# Shaping a nanobody against a bacterial Aha1-like protein

The target is a bacterial protein containing an Activator of Hsp90 ATPase homologue 1/2-like C-terminal domain.

Target sequence: MDPITVQTVVKAPLDHVWKCWTTPEDINSWAFASADWEARESVNDVVTGGTFNTVMAAKDGSAAFDFSGVYTVVEEGSLIEYDLDDQRHVVVKFTETPEGVIVTQTFDPESENARDMQQEGWQAILNNFKSYAERTVR

Starting nanobody: QVQLVESGGGLVQPGGSLRLSCAASGFTFSNYWMNWYRQVPGQGLEWVTSISDKGSTNYADSVKGRFTVSRDNPKSTVSLQMNSLKPEDTGVYYCMALYPPPSGYYHWGQGTQVTVSS

This is the structural model for those sequences.
């Protein structure tokens, strides 16, 4: 299946954007799509061959999922690639510009849900990341 | 094409039992976490129980020990055995299918009425 791309521009320095993307305490603050969900217990070994896990849980107690995978490429400040536990591949690029840092996520879709619905969910998390990173910049 | 159809509701005396069933179609049932919710008159929608794609179960405190959730992946069904029913269990019971984040999609059934009354 063709990958899906979502993107945002984060008006913050690259080192701050990278920190927010990779630091477990920061990940817990943004890695959810809506206020009905929370992220917790993130661990992140952000090196090639390292692993990560974030618990994504519904606040009402109805579900808790592990979002986890293995990094296949890590180039600090510019590129992260990883495989999710179900083998779907994700590429995250960080591009410094005068307007801010462009963060681009390209991911393999799953076959259960419509492409536009998957795009919407991944974009919502990325938008939450942008908001978090911009409000926490010094 | 996604459908969740609940059945098995009805009128029952306090202390009695009912078994609800939810038939699913139009998605890969085994990939979804299945939930039961209820709408109690005069209250909001309340989560009752869940069963993971791997069969792990969780229950709201109000039903723990009385209700048992199960799933049959080959038949694409989830069931709720409700024992020792109380008047406060009265409500419309909804089956809900949840796909994991980041997609996070929900599919809801139409509901089945459970009435616990003398």
């Amino acid at each position: 299946m063709d990958p899906i791309t979502v993107q945002t521009v984060v008006k913050a320095p690259l080192d701050h954007v990278w920190k927010c993307w990779t630091t477990p305490e920061d990940i817990n603050s943004w890695a959810f799509a809506s206020a009905d969900w929370e992220a917790r217990e993130s661990v992140n070994d952000v090196v090639t061959g390292g692993t990560f896990n974030t618990v994504m849980a519904a606040k009402d107690g109805s579900a808790a999922f592990d979002f986890s995978g293995v990094y296949t490429v890590v180039e600090e400040g510019s590129l992260i690639e990883y495989d999710l536990d179900d083998q779907r591949h994700v590429v995250v690029k960080f591009t410094e510009t005068p307007e801010g840092v462009i963060v681009t996520q390209t991911f393999d879709p799953e076959s259960e849900n419509a492409r536009d619905m998957q795009q919407e969910g991944w974009q919502a998390i990325l938008n939450n990341f942008k908001s978090y990173a911009e409000r926490t910049v010094r | 094409q996604v459908q969740l159809v609940e059945s098995g509701g009805g009128l029952v005396q306090p202390g009695g039992s009912l078994r609800l069933s939810c038939a699913a179609s139009g998605f890969t049932f085994s990939n979804y976490w299945m939930n039961w919710y209820r709408q109690v008159p005069g209250q909001g929608l309340e989560w009752v129980t869940s069963i993971s794609d791997k069969g792990s179960t969780n229950y709201a405190d109000s039903v723990k020990g009385r209700f048992t959730v199960s799933r049959d992946n080959p038949k694409s069904t989830v069931s709720l055995q409700m024992n020792s029913l109380k008047p406060e269990d009265t409500g419309v019971y909804y089956c809900m299918a949840l796909y994991p984040p980041p997609s996070g999609y929900y599919h809801w059934g139409q509901g089945t009425q459970v009435t616990v009354s003398s």

The site spans target strands (W37, M56, A63 to F65, F67), helical residues (M117, W122, I125) and loops (D60 to S62, E110 to N113). The binder's CDR1 reaches E112 and the strands, its framework and CDR2 meet the loop around S62, and CDR3 lies across strands and helix.

All structures and binding effects here are computed, and none has been tested by experiment. Numbering is sequential along each chain and follows no antibody scheme. Each round makes substitutions in the template, the best design so far.

## Round 1: W33R/P101R

Q: Would W33R/P101R hurt the binder's grip on the target?

A: Yes, binding is predicted to weaken greatly. In the template, W33 in CDR1 rests on target A63, A64 and F65, while P101 in CDR3 touches target W37, M56 and F65. The variant cannot be placed reliably, so its contacts are unknown. Charged arginines plausibly suit this nonpolar surface poorly, though either could be responsible.

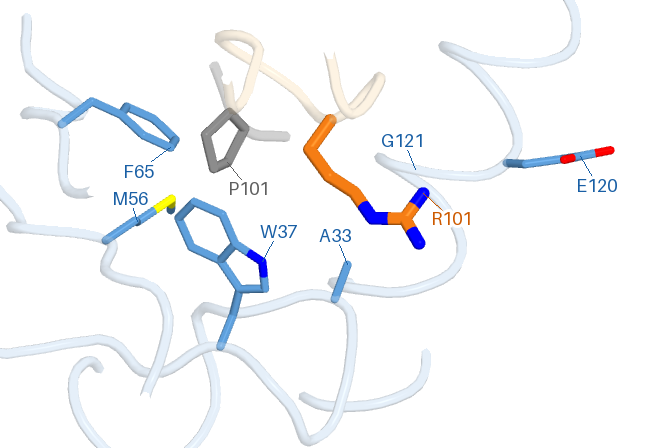
P101R near target W37, M56 and F65, with the old side chain gray, the new one orange and target residues blue. Throughout, dashed lines are the polar contacts of just the one model drawn; the text counts only contacts that most of the models share.

## Round 2: P102E/H107N

Q: Does P102E/H107N leave the target bound more firmly than the template does?

A: No, less firmly, by prediction. Binder P102 sits against target F67, W122 and I125. Glutamate adds a salt bridge with target R88 but leaves I125, and binder P100 slips off F65. Binder H107 only grazed target N113, and asparagine finds no lasting partner. The salt bridge may not repay the cost of putting charge among hydrophobic groups.

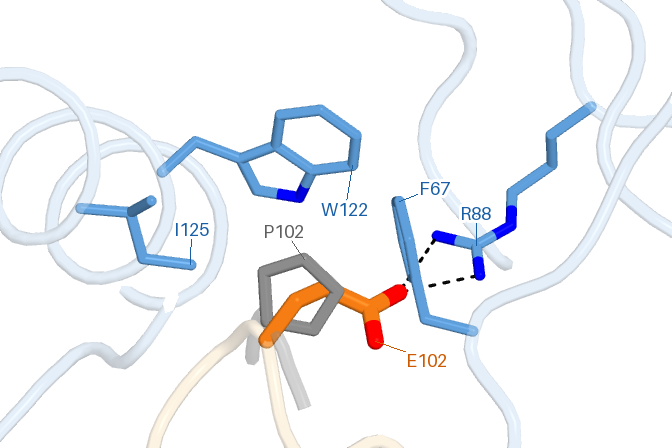
P102E with target F67, R88, W122 and I125.

## Round 3: N35I

Q: After N35I, does binding go down?

A: No, predicted binding goes up sharply. Both side chains at this CDR1 position lie against target S62, and binder S50 now hydrogen-bonds to the S62 backbone. So small a contact change hardly explains the gain. Isoleucine may fill the space better while removing a partly buried polar amide. N35I joins the template.

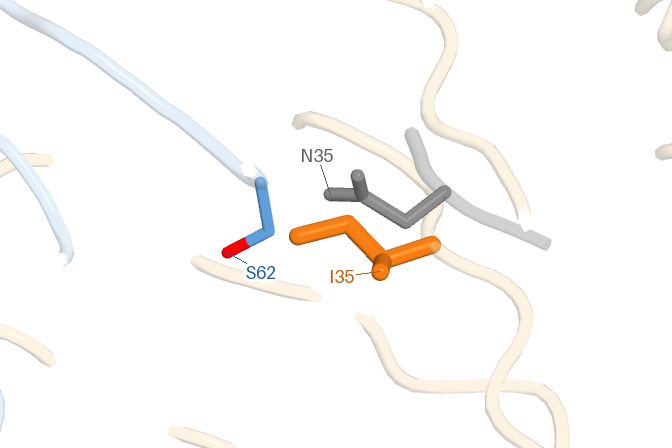
N35I beside target S62.

## Round 4: P100K

Q: What is the verdict on P100K?

A: Favourable: modelled binding improves. Lysine keeps proline's contact with target F65 and forms a salt bridge with target D86, while binder S103 gains a hydrogen bond to E110. These gains seem to outweigh the like charge of nearby target R88, along with the loss of binder Y32's hydrogen bond to N113 and P101's contact with W37. P100K is carried forward.

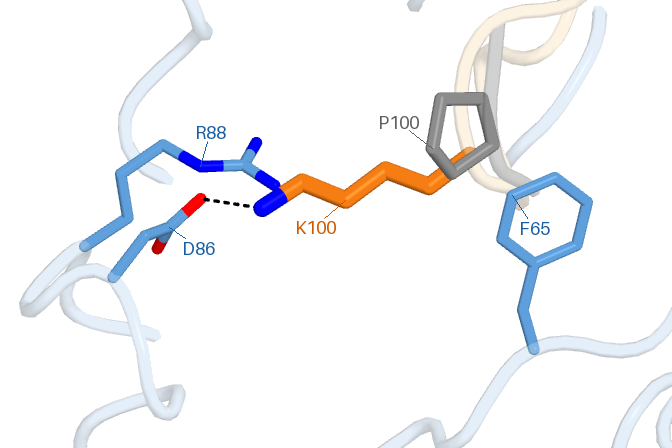
P100K with target F65, D86 and R88.

## Round 5: P102L/S103Q

Q: Suppose P102L/S103Q were present. Would this be a poorer binder?

A: Yes, it is expected to be poorer. Leucine trades proline's place on target F67, W122 and I125 for N113 and Q118. Glutamine gives up serine's hydrogen bond to E110 and its contact with Q118, moving to target A33 and W37. Binder K100 also leaves F65. The CDR3 tip appears to rearrange, perhaps for want of proline's rigidity.

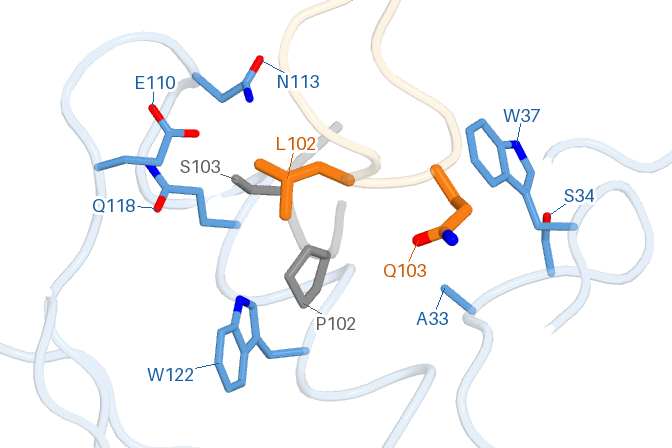
P102L/S103Q among target A33, W37, E110, N113, Q118 and W122.

## Round 6: N31T/W33M

Q: Is this binder improved by N31T/W33M?

A: It appears not; predicted binding worsens. Threonine sits closer against target E112 than asparagine did, and binder Y32 regains its hydrogen bond to N113. However, binder T28 loses its hydrogen bonding to E112, Y32 stops packing there, and methionine covers target A63 and F65 without reaching A64. Either the loosened hold on E112 or the loss of tryptophan's broad face could account for this.

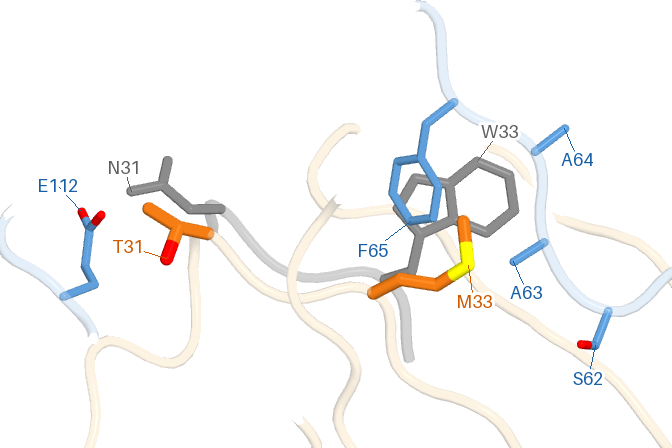
N31T/W33M with target A63, A64, F65 and E112.

## Round 7: F27W/Y105L

Q: Would F27W/Y105L hurt the binder's grip?

A: Yes, the modelled grip weakens. Binder F27 only brushes target E112, and tryptophan makes no steady contact. In CDR3, leucine keeps tyrosine's contact with target M117 and adds N113. Binder Y32 gains a hydrogen bond to N113, but T28 lets go of E112 and S103 leaves Q118. The larger ring may displace CDR1, although the substitutions cannot be separated here.

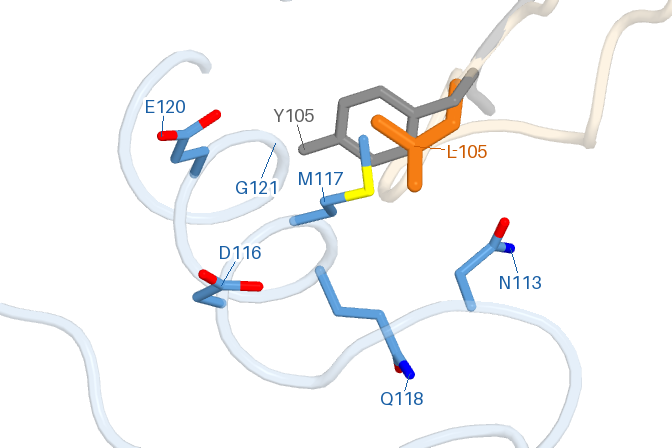
Y105L near target N113, M117 and Q118.

## Round 8: Y32W/Y105A

Q: Does Y32W/Y105A hold the target more firmly than the template does?

A: Yes, more firmly, by prediction. Tryptophan preserves tyrosine's hydrogen bond to target E112 while shifting its packing from E112 to N113. Alanine still touches target M117, so that contact needs no ring. Binder S103 leaves Q118, and Y106 loses a hydrogen bond to target W37. The contacts do not clearly explain the gain or say which substitution earns it. Both enter the template.

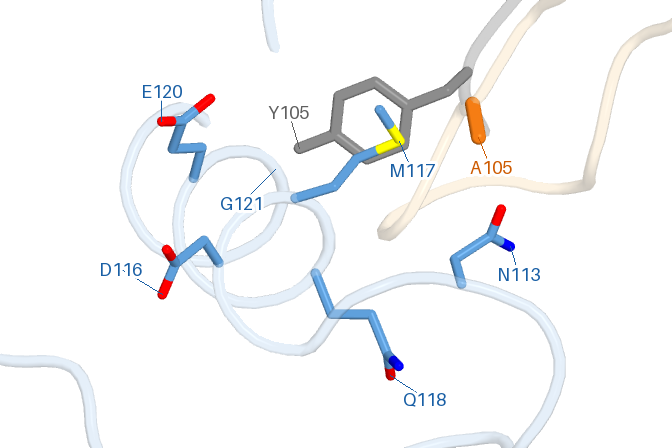
Y105A near target N113, M117 and Q118.

## Round 9: F27K

Q: After F27K, does binding go down?

A: Yes, predicted binding drops steeply. Unlike the barely engaged phenylalanine, lysine lies against target E112 and hydrogen-bonds to its backbone. Binder W32 shifts from N113 to E112, Y99 gains a backbone hydrogen bond to N113, and S103 touches Q118. These contacts do not explain the drop. Phenylalanine here commonly tucks into the nanobody to support CDR1, a role lysine would probably fill badly.

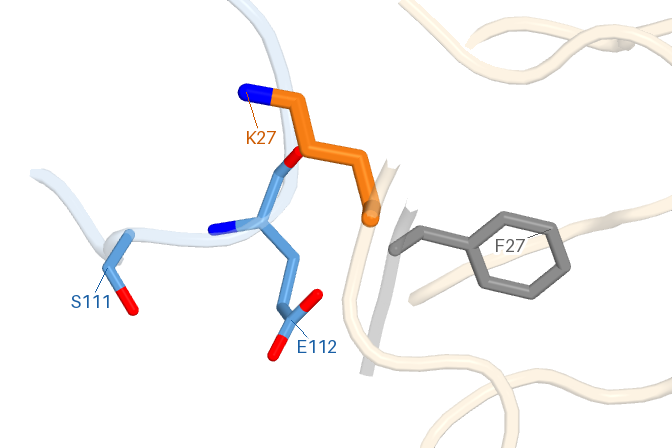
F27K near target S111 and E112.

## Round 10: Y99G/S103I

Q: What is the verdict on Y99G/S103I?

A: Very unfavourable, with much weaker computed binding. Glycine gives up tyrosine's contacts with target E110 and E112 and only grazes F65. Isoleucine cannot make serine's hydrogen bond to E110 and settles on target G121 and W122. Binder K100 loses its salt bridge with D86, and P102 replaces P101 on M56. Despite new hydrogen bonds to target R88 and W37, CDR3 seems to have slipped out of its favoured fit.

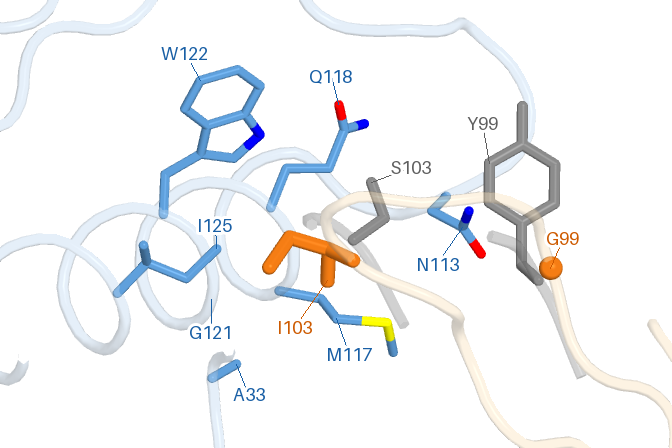
Y99G/S103I with target N113, Q118, G121 and W122.

## Round 11: T28N/S103Y

Q: Suppose T28N/S103Y were present. Would this be a poorer binder?

A: Yes, a poorer one is predicted. Asparagine keeps threonine's hydrogen bond to target E112. Tyrosine exchanges serine's bond to E110 for packing on target Q118, G121 and W122, while binder P102 moves off F67, W122 and I125 onto target W37. A plausible reading is that the bulky ring evicts proline from its hydrophobic seat.

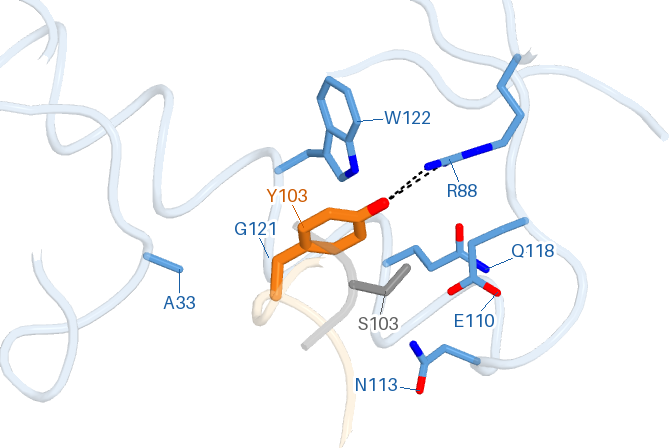
S103Y among target E110, Q118, G121 and W122.

## Round 12: P101I

Q: Is this binder improved by P101I?

A: It appears not; modelled binding worsens greatly. Proline rests on target M56 and F65, whereas isoleucine finds no stable contact. Binder W32 gains packing on E112 and Y106 a hydrogen bond to target W37, without making up the loss. Since isoleucine is also nonpolar, proline's compact ring and backbone constraint probably matter here.

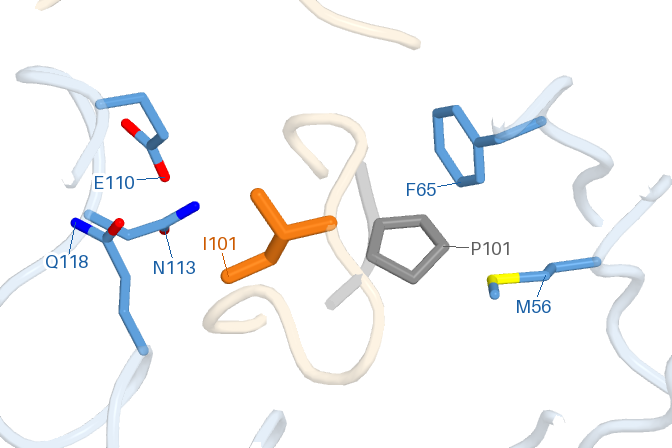
P101I near target M56 and F65.

## Round 13: A105S

Q: Would A105S hurt the binder's grip?

A: No, binding is expected to hold about steady. Serine swaps alanine's contact with target M117 for a hydrogen bond to target N113, apparently an even trade between small side chains. The template keeps alanine.

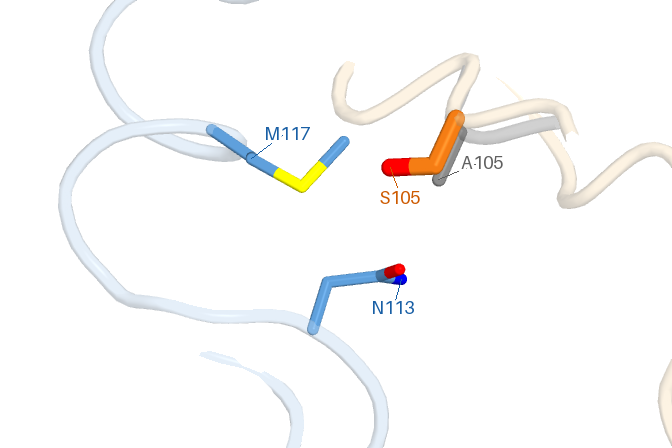
A105S with target N113 and M117.

## Round 14: W33F/P101A

Q: Does W33F/P101A leave the target bound more firmly than the template does?

A: No, far less firmly, by prediction. Phenylalanine reaches target A63 but misses tryptophan's other partners, A64 and F65. Alanine loses proline's contact with M56 and hardly reaches F65. Binder L98 also leaves F65, and K100's salt bridge with D86 breaks. Shrinking both side chains seems to unravel the packing around target F65.

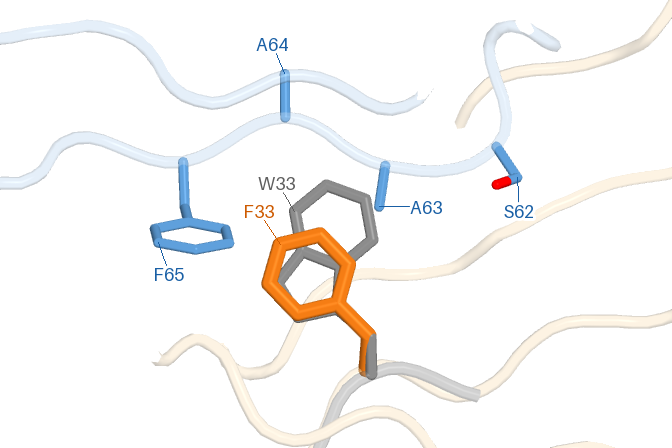
W33F beside target S62, A63, A64 and F65.

## Round 15: A105Y

Q: After A105Y, does binding go down?

A: Yes, computed binding goes down. Tyrosine keeps the contact with target M117 and adds N113, so lost contacts are not the explanation. With serine tolerated, the position seems to prefer a small side chain. This reversal also suggests that Y105A contributed to the gain in round 8.

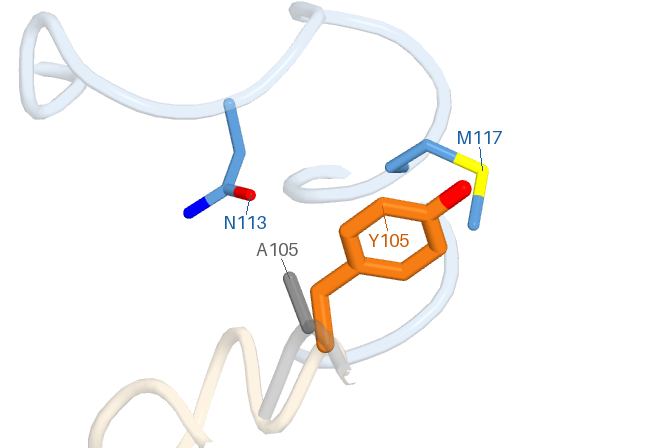
A105Y with target N113 and M117.

## What this target wants from a binder

The best design is the template from round 8, carrying Y32W/N35I/P100K/Y105A. It is predicted to bind far better than the starting nanobody, with a confidently modelled interface.

Final sequence: QVQLVESGGGLVQPGGSLRLSCAASGFTFSNWWMIWYRQVPGQGLEWVTSISDKGSTNYADSVKGRFTVSRDNPKSTVSLQMNSLKPEDTGVYYCMALYKPPSGAYHWGQGTQVTVSS

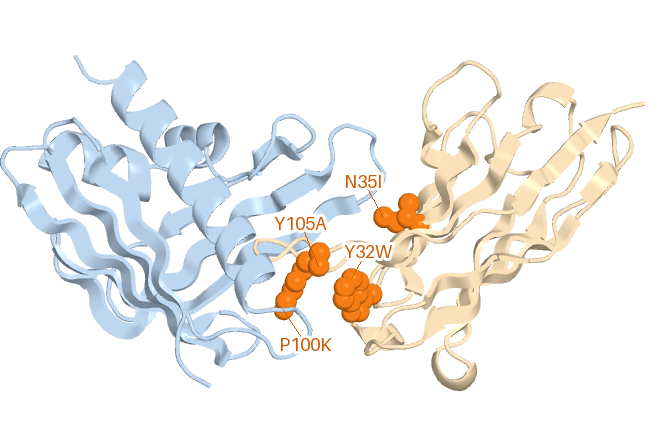
The final complex, with the target pale blue, the binder pale orange and side chains that differ from the start as orange spheres.

The predictions favour a closely fitted nonpolar centre. Binder W33, L98, the stem of K100 and P101 surround target F65, while P102 sits on F67, W122 and I125. The clearest single gains come from isoleucine at binder position 35, against target S62, and lysine at 100, within reach of target D86.

Around that centre, the favoured designs supply hydrogen-bonding groups. Binder T28, N31 and W32 engage target E112, S103 engages E110, and Y37 and S50 hold the loop from D60 to S62. Binder Y99 and W47 add aromatic packing on these same loops, and position 105 does best with alanine or serine.

The predictions argue against lysine in place of F27, isoleucine in place of P101 and tyrosine at 105. Replacing W33, Y99 or P102, or enlarging S103, also fares badly, though that evidence comes only from paired substitutions. Throughout, extra contacts are no guarantee of better predicted binding, and keeping the binder's loops in their fitted shape appears to matter more.